The binder covered a surface of the protocatechuate 4,5-dioxygenase alpha chain that ran from a loop near the N-terminus across neighboring helices, where aromatic rings lay among charged side chains. Every structure and binding effect described here was computed, not measured.

Target sequence: MRNWQQDIPTIQAYWIDRVLFDVHHKEGHLQRYNASPDAYLSAIPLSAEIKALIRDNAVGALYLAGANPYLLRAHCLGLHMPDAEFVASLRAVAGEARRG

The starting design was a 94-residue minibinder with three helices: PSFEEEVEERRREFEELREDVDEYMRRLGLSEEDRREVLRPVREDFEEMLGVARLILEGGESLEAAREFLREVLSFARFEARHRIEKALRRARQ

A model of the two together, with the target as the first chain:
Amino acid sequence: MRNWQQDIPTIQAYWIDRVLFDVHHKEGHLQRYNASPDAYLSAIPLSAEIKALIRDNAVGALYLAGANPYLLRAHCLGLHMPDAEFVASLRAVAGEARRG
Amino acid sequence: PSFEEEVEERRREFEELREDVDEYMRRLGLSEEDRREVLRPVREDFEEMLGVARLILEGGESLEAAREFLREVLSFARFEARHRIEKALRRARQ
Repeated sequence: MRNWQQDIPTIQAYWIDRVLFDVHHKEGHLQRYNASPDAYLSAIPLSAEIKALIRDNAVGALYLAGANPYLLRAHCLGLHMPDAEFVASLRAVAGEARRG
Repeated sequence: PSFEEEVEERRREFEELREDVDEYMRRLGLSEEDRREVLRPVREDFEEMLGVARLILEGGESLEAAREFLREVLSFARFEARHRIEKALRRARQ
């Protein structure tokens, strides 16, 4: 039996994914996020720099920071970003090492 | 393997994770109630993420896209479990 604490994502990747997941899959969270992203993110243990990336929907930078690309896509869809722009943002960082 | 076969493998892995996490909490002295409060949201989130994988596939993405998502579901669950255990331990020590 393997130790279940192996292969845990970075704390940064987890909390980015937590935000993306909760905003689009938890009742009332999208409304709270849209009402005030700063208030929503205030309780999230991420650096100010990463929180800014979330607020700005900086898809490529979030992907490099460890965000799950399919949670990013759902987030972009909820923010009405054209899918072509989403794909272009990921292609722009495709040659770089992803941090997860 | 088919998409549904991969989903079932993730469910088997999740059940193994749940058992390991529960045993870990028992050794730390957490009550049955506390252990249930940790594991309930972890299971709920896991099941919701399996639903996301199905939506990826049904939305016309490739099978590989859905598989990529599935590969990360367990690692997310592991971090969530660890985080919630730490929170439960802080409450129990007060």

Its first helix rested against target W4, in the loop. Its second crossed target F21 and H25, and its third stretched from target Y70, past Y14 and R18, back to the loop.

The first design combined E48A in helix 2 with F76L in helix 3, and predicted binding was greatly reduced. Binder E48 had lain against target F21 and hydrogen-bonded to H25, while binder F76 had covered target Y14, D17 and R18. With both side chains smaller, no reliable placement emerged for the binder. Either mutation could have been responsible.

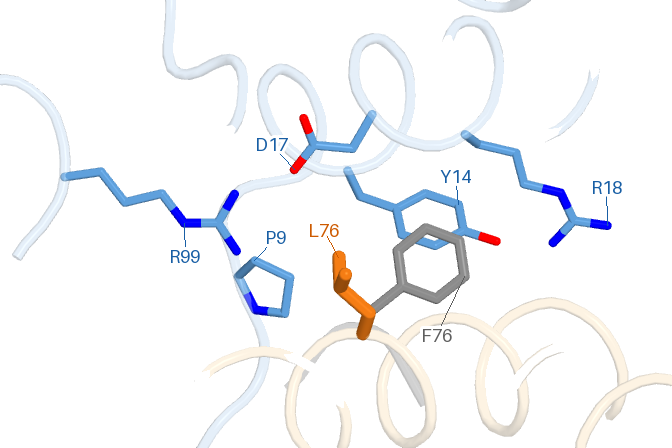
F76L near target Y14, D17 and R18, with the old side chain in gray, the new one in orange and target residues in blue. Each close-up shows one of several predicted models, with close polar atoms joined by dashes; some don't hold up in repeat predictions, and the text doesn't count them.

D45F, in helix 2 of the starting design, was predicted to weaken binding severely. The aspartate had formed salt bridges with target R18 and K26 and touched F21. Phenylalanine carries no charge to pair with those residues, which may explain why this design had no well-defined binding position.

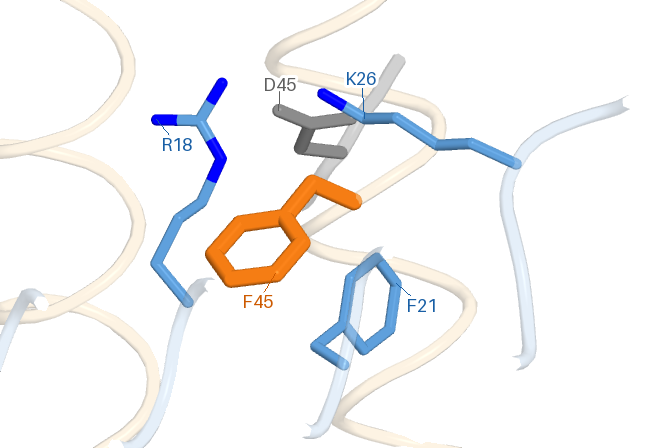
D45F beside target R18, F21 and K26.

F79V, in helix 3, brought a large predicted loss. The ring had sat against target I8, P9, I11 and Y14, where the loop meets a helix, and with valine the docking became uncertain. Valine is smaller and branches close to the backbone, so either lost packing or an awkward shape could have contributed.

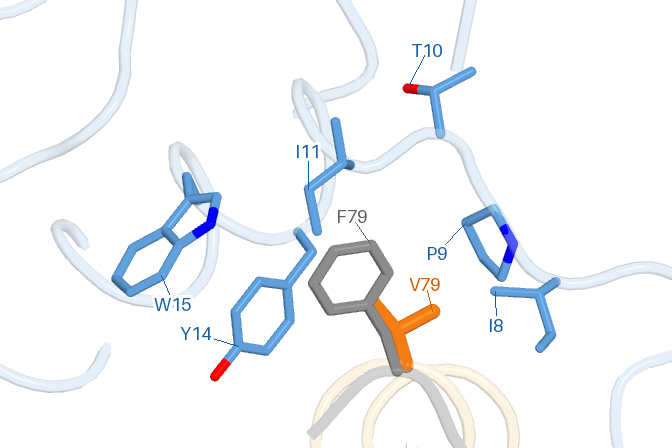
F79V among target I8, P9, I11 and Y14.

Y24Q in helix 1 and L55E in helix 2 came together, and computed binding went up. Glutamine kept the tyrosine's contact with target W4 and added a hydrogen bond to it. Binder L55 had made no consistent contact, whereas the glutamate grazed target H25. Both polar replacements may have helped, but neither was tested alone. This became the best design so far, and both were carried forward.

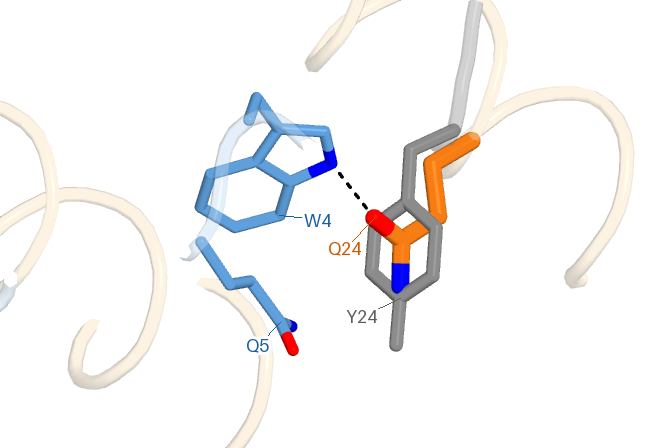
Y24Q next to target W4 and Q5.

Adding F79G was predicted to strengthen binding, and it too was kept. Glycine only brushed target I8, P9 and Y14, but nearby binder R82 left target W4, settled against I11 and hydrogen-bonded to the backbone of P9. Removing the side chain may have let the arginine fit the loop in a way that valine did not allow, although valine had been tried without Y24Q and L55E.

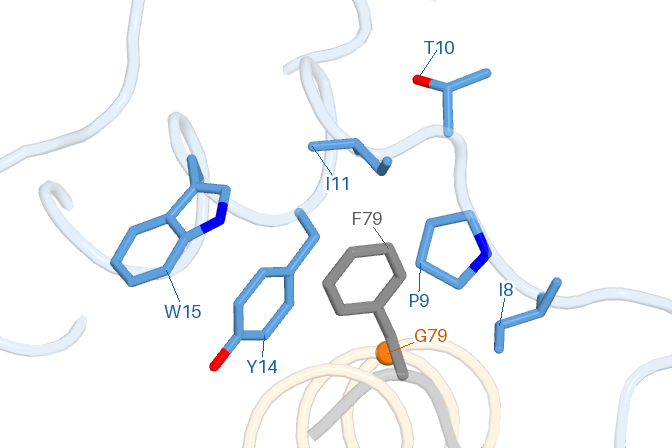
F79G with target I8, P9, I11 and Y14.

With E48H, predicted binding was reduced relative to the best design so far. Histidine stayed against target F21 and hydrogen-bonded to the backbone of H25, but binder D45 and E80 lost their salt bridges to target R18. Those indirect losses seem to have outweighed the new bond.

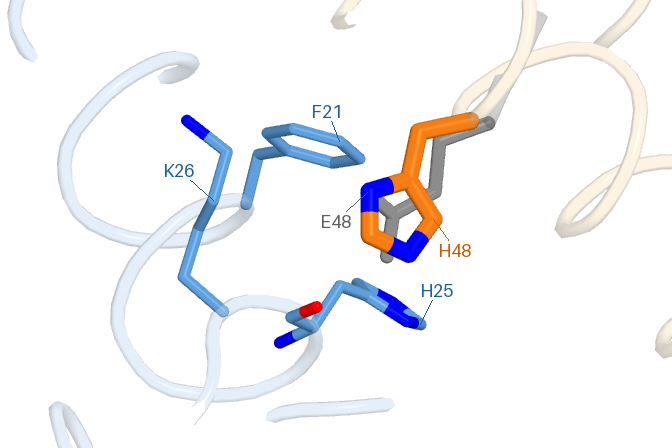
E48H alongside target F21, H25 and K26.

D45S sent computed binding sharply down. Serine gave up the salt bridges to target R18 and K26 and the contact with F21, and the binder shifted until this position just skimmed target R98. Binder V52 moved from target H25 to Y70, while binder D20 and M49 came off target W4 and F21, respectively. A small, neutral side chain apparently offered too little to hold helix 2 in place.

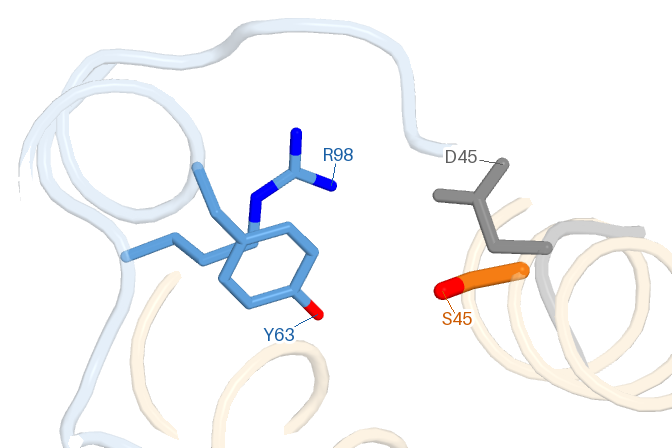
D45S with target Y63 and R98, the old binder superimposed on the new pose.

The pairing of V21I in helix 1 with R82K in helix 3 was predicted to be very damaging. Isoleucine touched target W4, as valine had. Lysine retained target I8 but lacked the arginine's contact with I11 and its hydrogen bond to the P9 backbone. That suggests a role for arginine's broad, hydrogen-bonding tip, though the mutations were not separated.

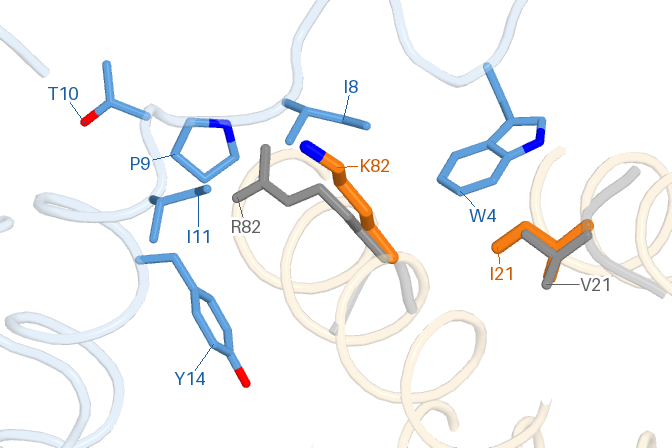
R82K and V21I with target W4, I8, P9 and I11.

For F76D, the result was a steep predicted loss, and the binder could not be placed with confidence. The mutation removed a ring that had rested on target Y14, D17 and R18. It would also have put a negative charge near target D17, probably a poor exchange for nonpolar packing.

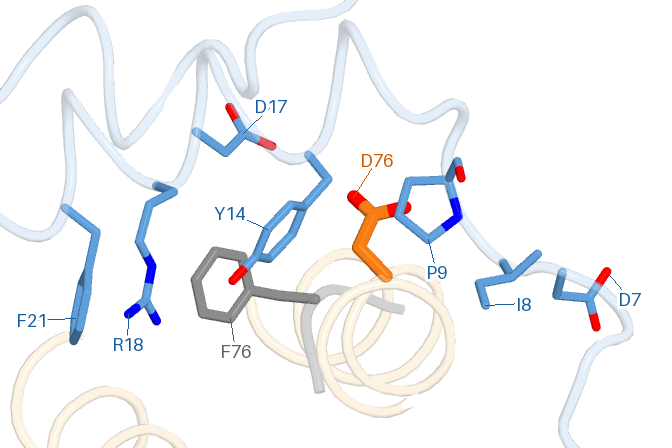
F76D overlaid on the earlier design's pose, near target Y14, D17 and R18.

H83D, further along helix 3, left predicted binding essentially unchanged. Aspartate lay against target Y14 and W15 just as histidine had, suggesting that this contact did not require a ring. The mutation was not carried forward.

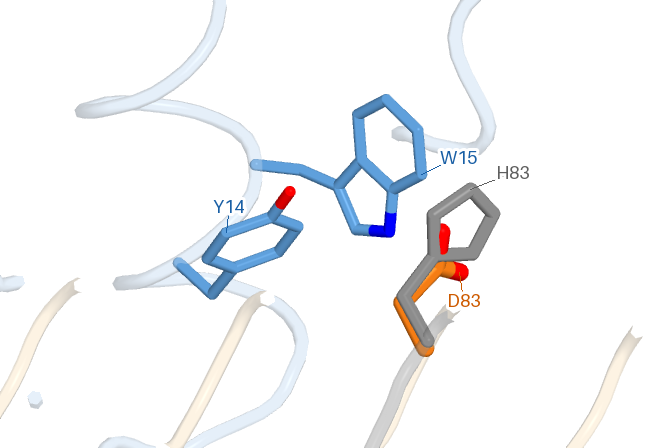
H83D against target Y14 and W15.

Combining D45G with R82L was predicted to weaken binding greatly, and no dependable model of the complex resulted. Glycine removed the acid that had paired with target R18 and K26, and it can also loosen a helix. Leucine's side chain could not supply the arginine's hydrogen bond to target P9. How much each mutation cost remained unknown.

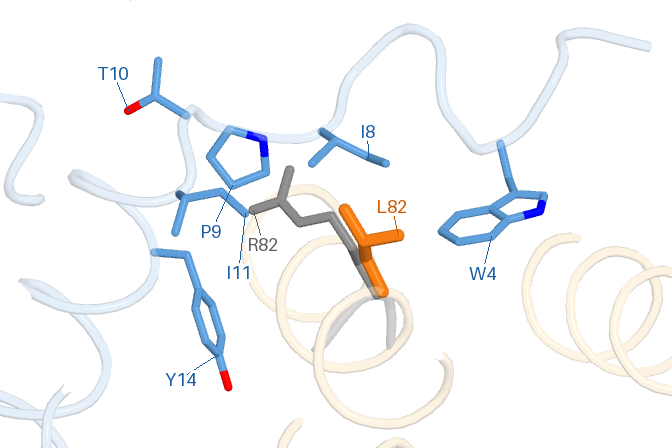
R82L near target I8, P9 and I11.

D45F was then made in the design carrying Y24Q, L55E and F79G, and predicted binding improved, making this the best design so far. The ring lay against target R18 and F21, while binder E48 took over the aspartate's salt bridges to target R18 and K26. Binder V52 moved from target H25 to F21, and binder F76 lost touch with target Y14 and R18. The handover to E48 plausibly let the binder add packing without sacrificing charge pairing. The same mutation had been a large predicted loss in the starting design, so its effect depended on the intervening mutations, though the contacts did not reveal which.

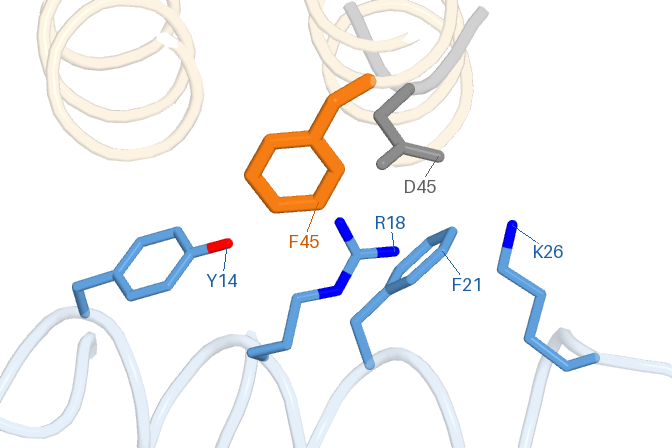
D45F among target Y14, R18, F21 and K26.

Computed binding fell steeply with V21F in the binder's first helix. Valine had nestled against target W4, whereas the phenylalanine design had no clear docking position. The larger ring may have crowded the tryptophan or the binder's own helices.

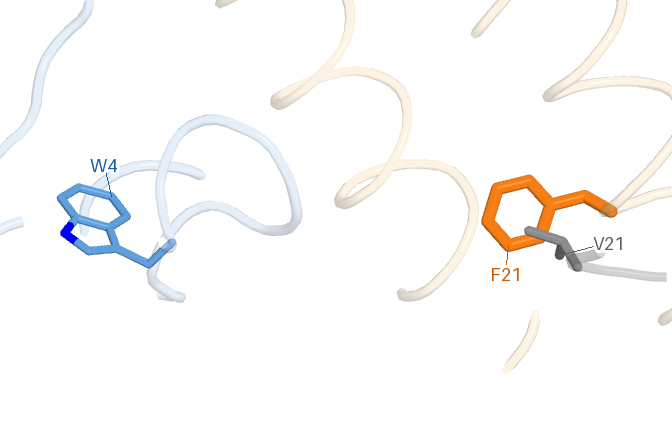
Binder mutation V21F beside target W4.

H83Y was predicted to be tolerated, with no clear gain, so histidine stayed. Tyrosine preserved the contacts with target Y14 and W15. Together with the aspartate result, this suggested a position fairly indifferent to size and charge.

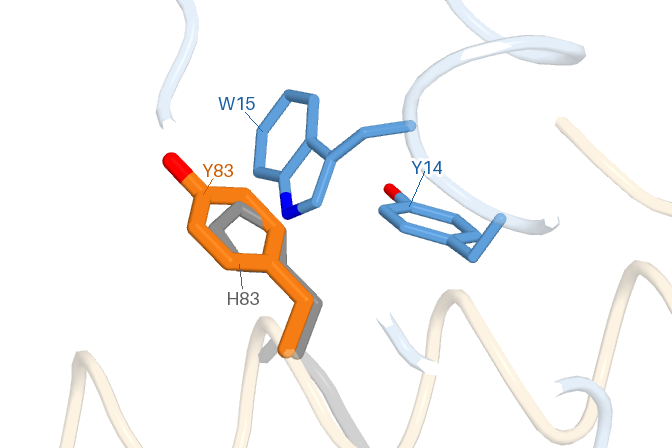
H83Y next to target Y14 and W15.

After R78N, in helix 3, predicted binding was about the same, and arginine was retained. It had touched target W4, D7 and I8 and hydrogen-bonded to the W4 backbone, but sat near the like charge of target R2. Asparagine removed that charge, kept the bond and added another to the target D7 backbone, while binder L17 lost contact with target W4. The gains and losses may have cancelled.

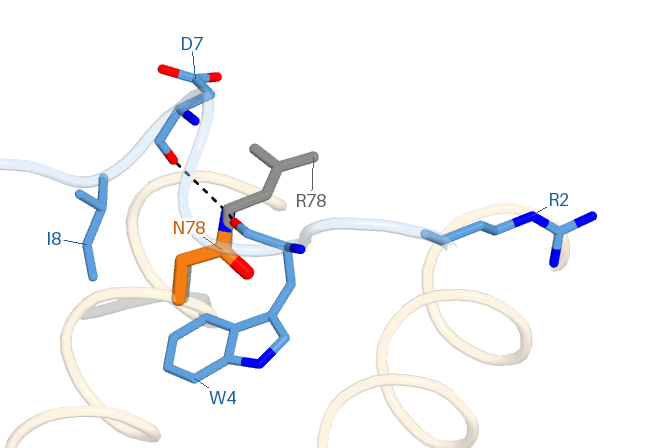
R78N with target R2, W4, D7 and I8.

E68I, early in helix 3, was predicted to be highly damaging. Glutamate had leaned on target Y70 and hydrogen-bonded to it, but isoleucine made no lasting contact with the target. Binder E48 also lost its salt bridge to target R18, so releasing Y70 may have unsettled the wider interface.

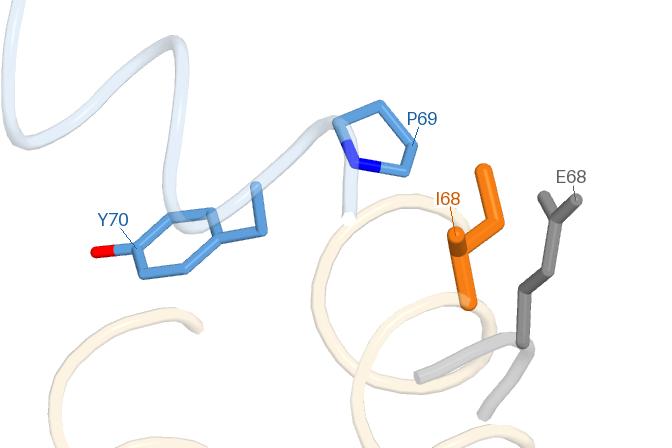
E68I near target P69 and Y70.

The best design overall carried Y24Q, D45F, L55E and F79G, a large predicted gain over the start: PSFEEEVEERRREFEELREDVDEQMRRLGLSEEDRREVLRPVREFFEEMLGVAREILEGGESLEAAREFLREVLSFARGEARHRIEKALRRARQ

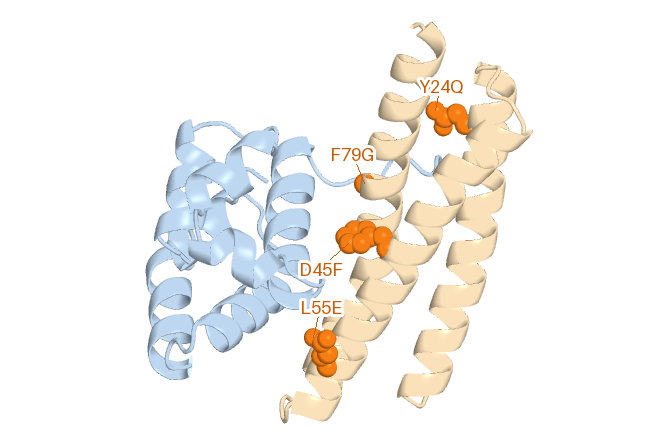
The whole final complex, with the target in pale blue, the binder in pale orange and side chains that differ from the start as orange spheres.

At the target's N-terminal loop, the predictions favored surrounding W4 with binder L17, I85 and a compact V21, with Q24 hydrogen-bonding to target W4 and Q5. Q24 was favored jointly with E55, which ended up hydrogen-bonded to target H25. Glycine suited binder position 79, alongside an arginine at 82 that reached the backbone of target P9 and T10.

On the target's helices, the predictions favored aromatic packing bordered by acids. Binder F45 covered target R18 and F21, in a setting where binder E48 paired with target R18 and K26 and binder E80 also engaged R18. Binder F76 rested on target D17, N68 and L71, and binder E68 hydrogen-bonded to target Y70.

Binder positions 78 and 83 accepted the replacements tried. The predictions argued against phenylalanine at 21, serine at 45, histidine at 48, isoleucine at 68 and aspartate at 76. In the starting design they also disfavored valine at 79 and even phenylalanine at 45, so a side chain's value here could depend on the rest of the binder.